Engineer: The binder covers a patch of loops and short stretches of strand on our target, a PA14 domain-containing protein.

The target sequence, possibly one domain of the protein, is: MTTYQQNYDETYPFSNQTMNTTLAASTAISWTVPGDSKITYRAKFSVSSGADVWVRLNDIAVVPVSNTVTETSNQERIDVWFQRYVRGGDTLSFISTGTPQVGVSLLQLPIAN

The starting design, a 90-residue minibinder, is: SRHEMRRLIERMAAVVEQVPDEELAAVDPDDEESFHRMQVVLQQRYPEMARIVEEMKQFSEEENLELTEGLREVIREEQERQREERRRNQ

The predicted pose of the binder on its target:
Amino acid sequence: MTTYQQNYDETYPFSNQTMNTTLAASTAISWTVPGDSKITYRAKFSVSSGADVWVRLNDIAVVPVSNTVTETSNQERIDVWFQRYVRGGDTLSFISTGTPQVGVSLLQLPIAN
Amino acid sequence: SRHEMRRLIERMAAVVEQVPDEELAAVDPDDEESFHRMQVVLQQRYPEMARIVEEMKQFSEEENLELTEGLREVIREEQERQREERRRNQ
């Protein structure tokens, strides 16, 4: 089975590479995307309903100050329809003030060209 | 619960003592990014810290905040101990 069939013949297959965890409040974690930088994934994120969870690419997530627009590059709050491209070897750091569940599903994209 | 929290803080202190002096000195426990960076380093480098964080998931949000403040204080105390040790050695 080749990766091109999964991406061409079927749209939106279930991921076989997932990360699921529960956060401890105000405790940052970091997770490394499998593979190397030649592998690109579309990452789909899920969080417990009503939770504020921040994810940061290739750096450590911090809870933003409520009145600060941003000085935290590559960090976003995870929303209901939150997907981003990531590469193997990237790190994703998560933090929340609560104890939500967080899930990431990786869909490997076809190798370009 | 309070006894369990005290035990976790003692275990955190034991882990922080293992951090090389120069790395610990670089931490600013009052700067959120610096502190959270050390939290991640501790979890990744020391399996005991990863176990502590896993156990924290069973506590309430309020208790987790107290434990996080406990870790911050553990770092401050170890930094002060190292600073005092250097003064005695000169």

Analyst: That patch includes target residues T21 to S30, R56, D59 to V62, I95 and T97 to T99. The binder meets it with helices 3, 4 and 5. Every structure and binding effect here is computed rather than measured.

Engineer: Binder V53, in helix 4, rests against target T27. Evaluate the effect of V53A on affinity.

Analyst: Predicted affinity decreases sharply. The mutant has no reliable bound arrangement, perhaps because alanine is too small to support helix 4 against the target loop.

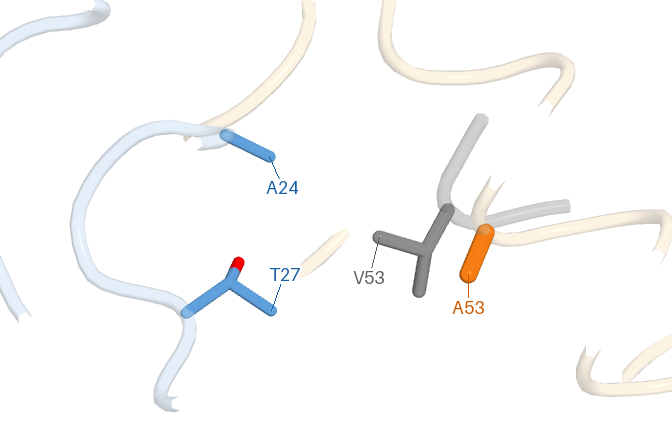
The V53A swap is shown with the old side chain in gray, the new one in orange, and target A24 and T27 in blue. Only one of the repeated predictions is pictured each time, with dashes for its possible hydrogen bonds; only those that persist from model to model count as bonds in the text.

Engineer: In helix 3, binder E33 forms a salt bridge with target R56, touches target V62 and lies near the like charge of target D59. Is complex formation favoured or disfavoured by E33H?

Analyst: Favoured, in the prediction. H33 gives up the salt bridge but hydrogen-bonds to target D59 and packs against both it and V62. Replacing a repulsion with a hydrogen bond probably outweighs the loss. E33H enters the parent sequence, the best design so far, from which each new mutant is made.

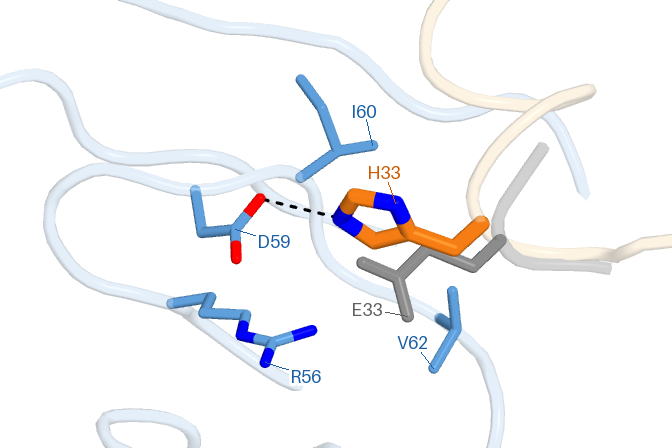
E33H is shown with target R56, D59, I60 and V62.

Engineer: Binder V40, in helix 3, nestles among target A28, I29, S30 and I60. With V40A, would you call the result a stronger or weaker binder?

Analyst: Much weaker, as modelled. No dependable pose emerges, which suggests that valine's methyl groups fill space needed to seat the helix. V40 stays.

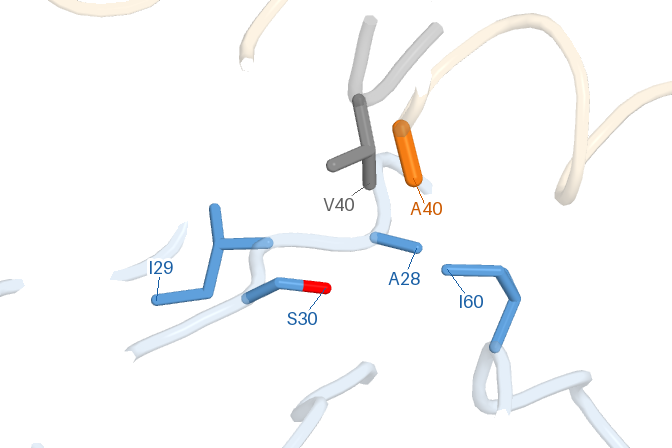
V40A is shown with target A28, I29, S30 and I60.

Engineer: Binder Q43, also in helix 3, hydrogen-bonds to the backbone of target A28. Real talk, is Q43R bad news for binding?

Analyst: Yes, predicted binding suffers badly, and the binder cannot be placed with confidence. Arginine can donate hydrogen bonds too, but its length and charge may not fit so close to the target backbone.

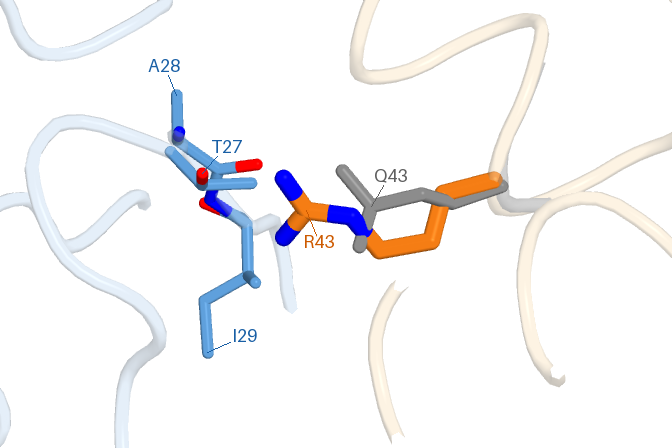
Q43R is laid onto the parent's pose beside target T27, A28 and I29.

Engineer: Binder H33 has its hydrogen bond to target D59 and leans on target V62. Does H33A strengthen binding?

Analyst: No, computed binding gets much weaker. A33 only grazes target V62. Removing the negative charge is apparently not enough: glutamate and histidine each offer a polar interaction and some packing, while alanine offers almost nothing.

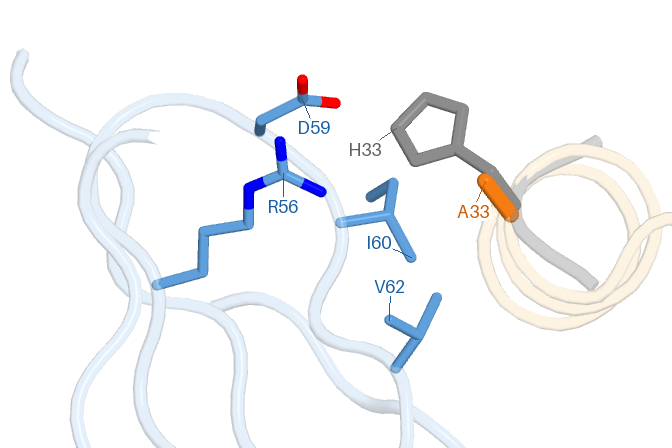
H33A is shown with target R56, D59, I60 and V62.

Engineer: Return to binder Q43 and its bond to the target A28 backbone. Evaluate the effect of Q43N on affinity.

Analyst: Modelled affinity decreases. N43 loses the bond and just brushes target I29. Asparagine keeps the amide but is a methylene shorter, so it probably cannot reach.

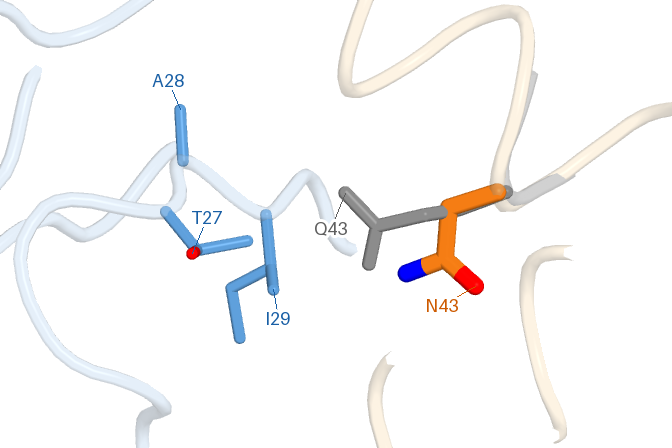
Q43N is shown with target T27, A28 and I29.

Engineer: Binder R37, in helix 3, lies against target I60 in the current parent sequence. Is complex formation favoured or disfavoured by R37E?

Analyst: Strongly disfavoured, the prediction says. E37 still touches target I60, so the contacts alone don't explain it. A plausible cause is repulsion from target D59, which pairs with R37 in the starting design.

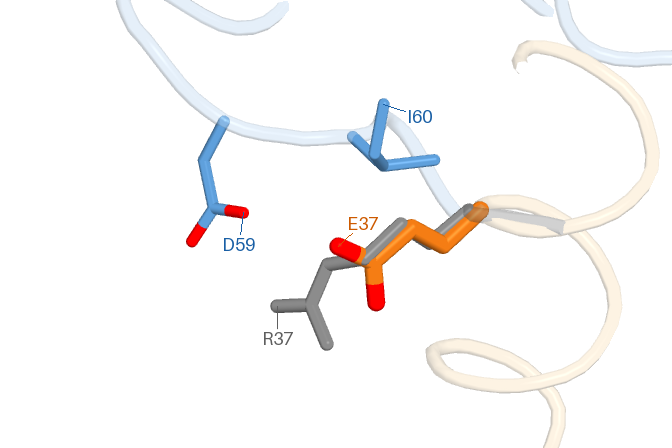
R37E is shown with target D59 and I60.

Engineer: Binder H36, in helix 3, sits against target A28, V62 and I95. Would H36L make a stronger or weaker binder?

Analyst: Stronger, by prediction. L36 touches the same residues, all nonpolar, and leucine likely suits them better than a polar ring does. The gain comes even though binder V40 loses touch with target S30 and binder N64 loses its hydrogen bond to the target A25 backbone. H36L joins E33H in the parent sequence.

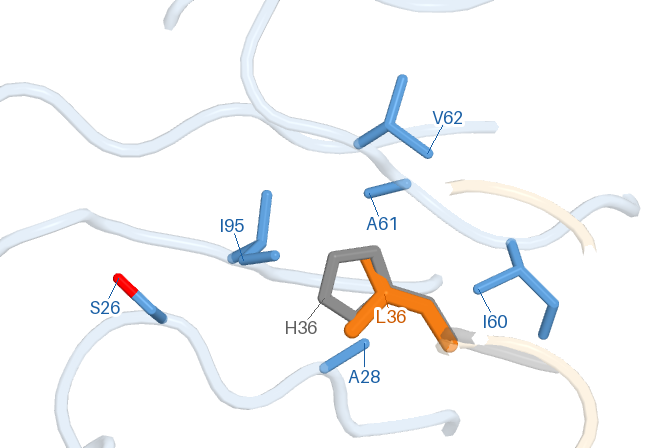
H36L is shown with target S26, A28, I60, A61, V62 and I95.

Engineer: Binder V40 now contacts target A28, I29 and I60. Is V40A bad news for binding in this background?

Analyst: Yes, modelled binding suffers heavily again, with no trustworthy pose. The nearby leucine apparently cannot make up for the missing bulk.

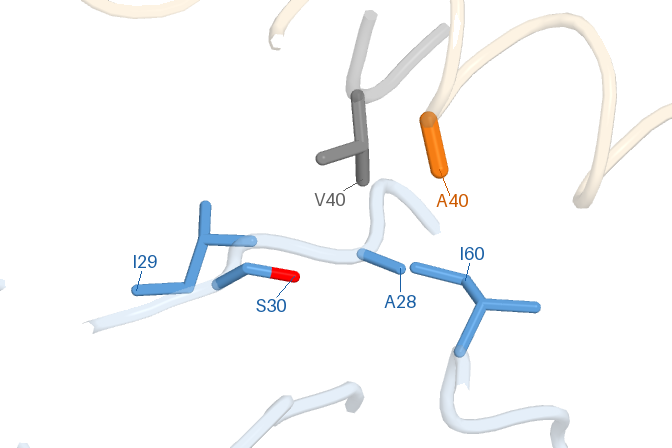
V40A is shown with target A28, I29, S30 and I60.

Engineer: Binder V53 is the helix 4 residue that meets target T27. Does V53P strengthen binding?

Analyst: No, predicted binding gets far weaker. P53 only skims target A24. Binder M56 gains contact with that alanine and binder N64 regains its bond to target A25, but these don't compensate. Losing the T27 contact may be costly, and proline may also distort the helix.

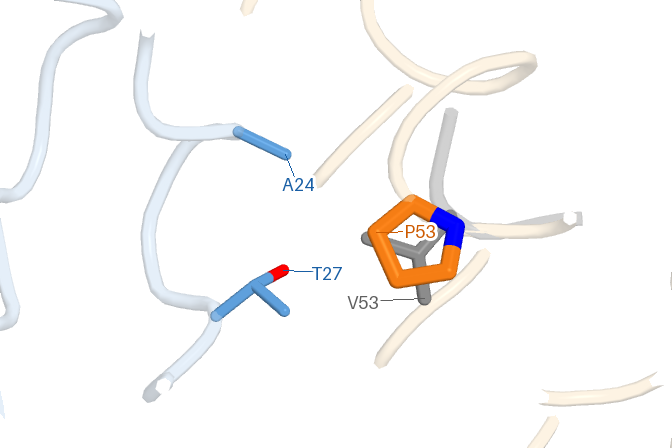
V53P is shown with target A24 and T27.

Engineer: In this parent sequence, binder R37 forms a salt bridge with target D59 and touches target I60. Evaluate the effect of R37I on affinity.

Analyst: There is no discernible effect on computed affinity. I37 keeps the I60 contact without the salt bridge, which suggests that the bridge adds little. The parent sequence keeps R37.

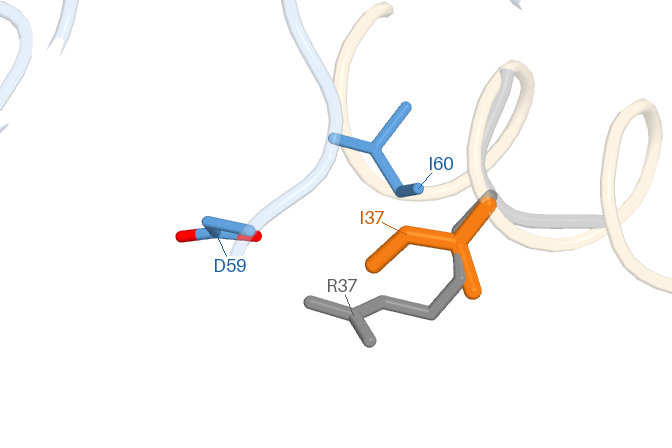
R37I is shown with target D59 and I60.

Engineer: Binder E61, in helix 5, rests on target A25 and G98. Is complex formation favoured or disfavoured by E61H?

Analyst: Heavily disfavoured, as modelled. H61 trades those contacts for a hydrogen bond to the backbone of target T97. The original packing or the negative charge may be worth more than the new bond, but this swap cannot separate the two.

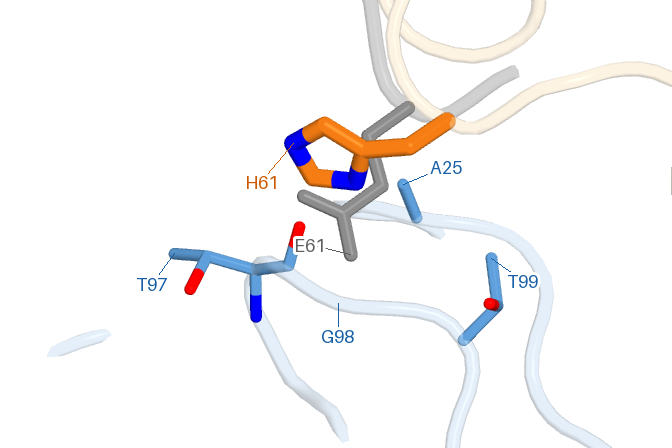
E61H is shown with target A25, T97, G98 and T99.

Engineer: Binder N64, in helix 5, currently touches target A25 without a hydrogen bond. Would you call the N64Q mutant a stronger or weaker binder?

Analyst: Stronger, according to the prediction. Q64 hydrogen-bonds to the target A25 backbone, probably helped by its extra reach. Binder L65 also settles against that alanine, while binder E61 leaves it and binder K57 stops packing against target T22. N64Q is carried forward with E33H and H36L.

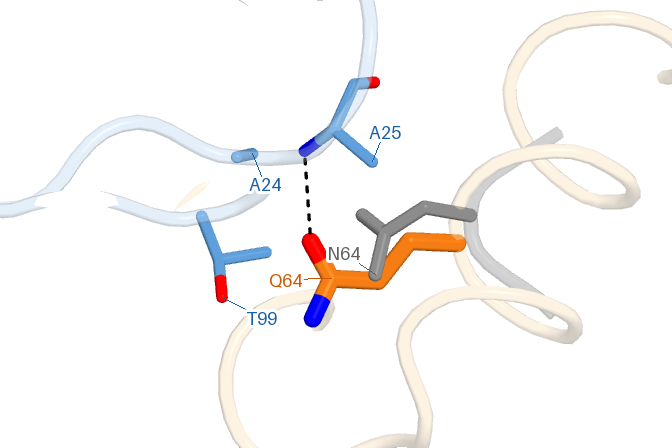
N64Q is shown with target A24, A25 and T99.

Engineer: Binder V40 still sits among target A28, I29 and I60. Frankly, is V40E bad news for binding?

Analyst: Yes, expected binding suffers greatly. E40 hydrogen-bonds to target S30 and keeps I60, but loses A28 and I29. Nearby, binder L36 comes off target A28, binder Q39 loses its bond to that residue's backbone, and binder R37 comes off target I60. A charge in this largely nonpolar spot seems to unsettle its neighbours along the helix.

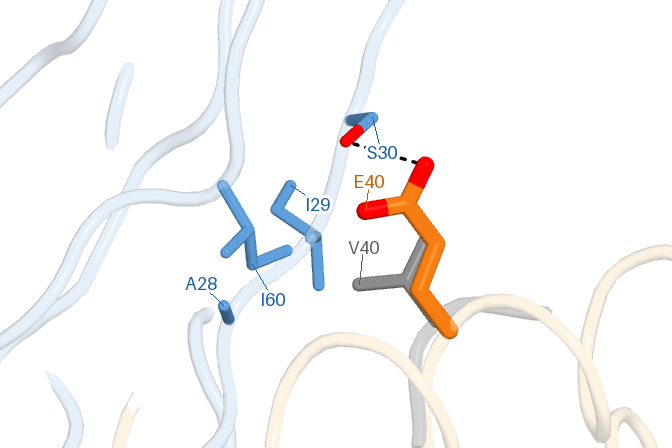
V40E is shown with target A28, I29, S30 and I60.

Engineer: Take the same valine, with the same contacts. Does V40I strengthen binding?

Analyst: No, computed binding gets much weaker. I40 keeps those contacts and adds target S30, but binder Q44 loses its hydrogen bond to the S30 backbone. The extra carbon may crowd a space that valine already fills.

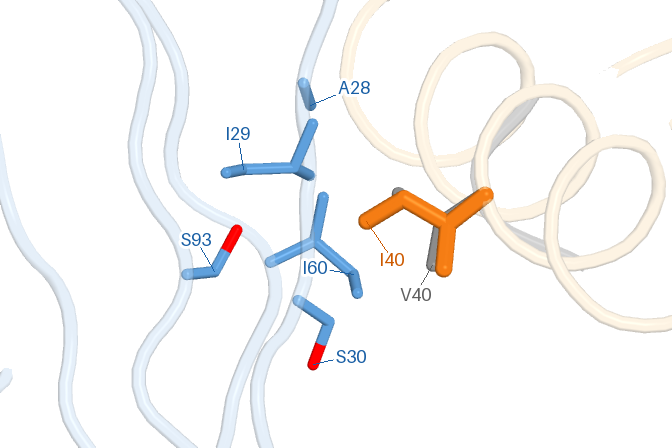
V40I is shown with target A28, I29, S30, I60 and S93.

Engineer: Binder R37 still pairs with target D59 and lies on target I60. Evaluate the effect of R37S on affinity.

Analyst: Predicted affinity is about the same, although S37 has no salt bridge and scarcely reaches target I60. With isoleucine also tolerated, glutamate's penalty here looks like a matter of charge rather than size. R37 stays.

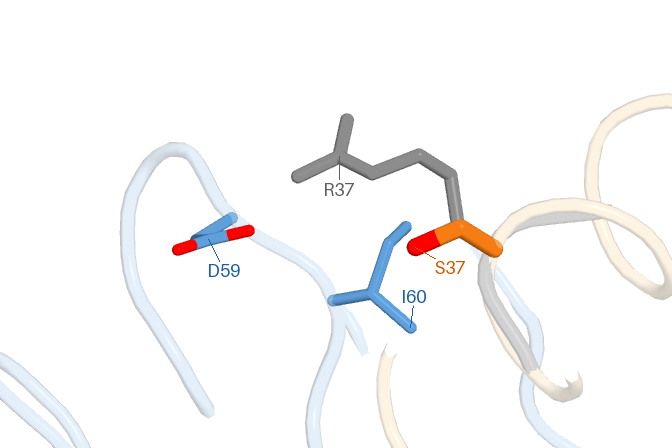
R37S is shown with target D59 and I60.

Engineer: Binder Q64 hydrogen-bonds to the target A25 backbone. Is complex formation favoured or disfavoured by Q64L?

Analyst: Strongly disfavoured in the modelling, which yields no convincing bound arrangement. Unlike asparagine or glutamine, leucine has no side-chain amide to offer the target backbone, and that is the likely problem.

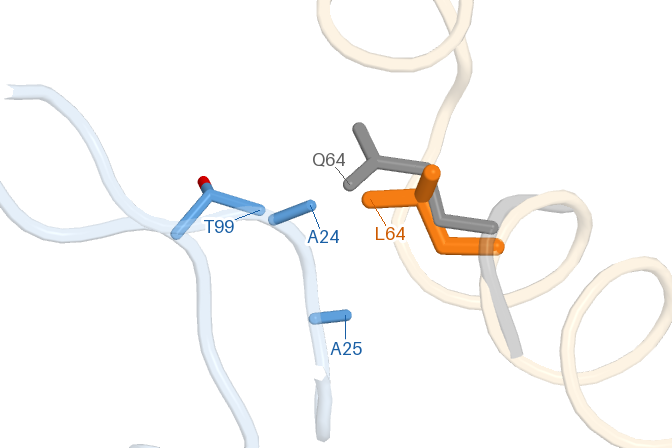
Q64L is laid onto the parent's pose beside target A24, A25 and T99.

Engineer: Binder Q43 retains its bond to the target A28 backbone. Would Q43G give a stronger or weaker binder?

Analyst: Weaker, by prediction. G43 makes no consistent contact with the target. The missing hydrogen bond probably explains it, as with asparagine, and glycine may loosen the helix too.

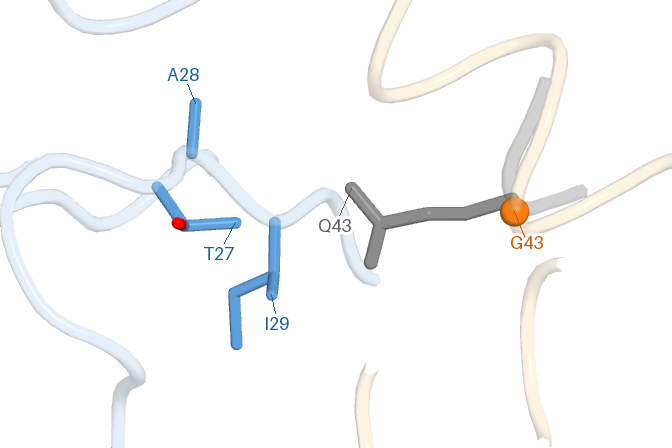
Q43G is shown with target T27, A28 and I29.

Engineer: Which design comes out best overall?

Analyst: The one carrying E33H, H36L and N64Q. It is predicted to bind far better than the starting design, with a confidently modelled interface.

Its sequence is: SRHEMRRLIERMAAVVEQVPDEELAAVDPDDEHSFLRMQVVLQQRYPEMARIVEEMKQFSEEEQLELTEGLREVIREEQERQREERRRNQ

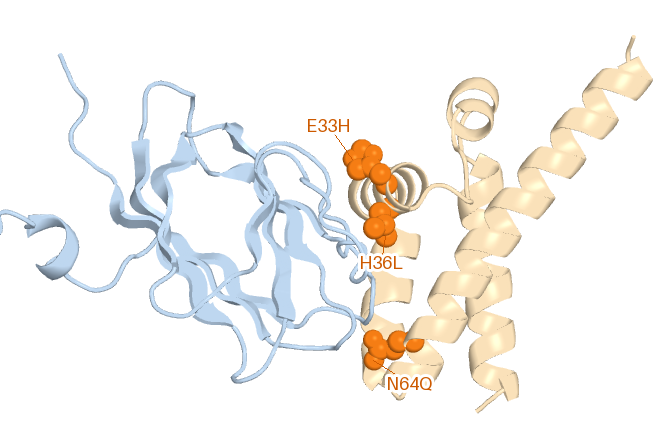
The whole final complex is shown with the target in pale blue, the binder in pale orange, and the side chains changed by E33H, H36L and N64Q as orange spheres.

Engineer: So what does this target want from a binder?

Analyst: The predictions favour a closely fitted nonpolar centre on helix 3. That means leucine at binder position 36, against target A28, V62 and I95, and valine at 40, against target A28, I29 and I60. The smaller, larger and charged replacements tried at 40 all fare much worse.

Around that centre, they favour polar side chains of the right reach. Binder H33 bonds to target D59, and glutamines at binder positions 43 and 64 bond to the backbone of target A28 and A25, respectively. Binder Q39, Q44 and K57 also bond to the target backbone, though no swap tests them. Binder E61 and V53 are worth keeping, even though V53 is not among the final design's direct contacts.

Binder position 37 accepts arginine, isoleucine or serine, but the predictions argue against glutamate there, near target D59. Elsewhere on the binder, they disfavour alanine at 33, shorter residues or arginine at 43, alanine or proline at 53, histidine at 61 and leucine at 64.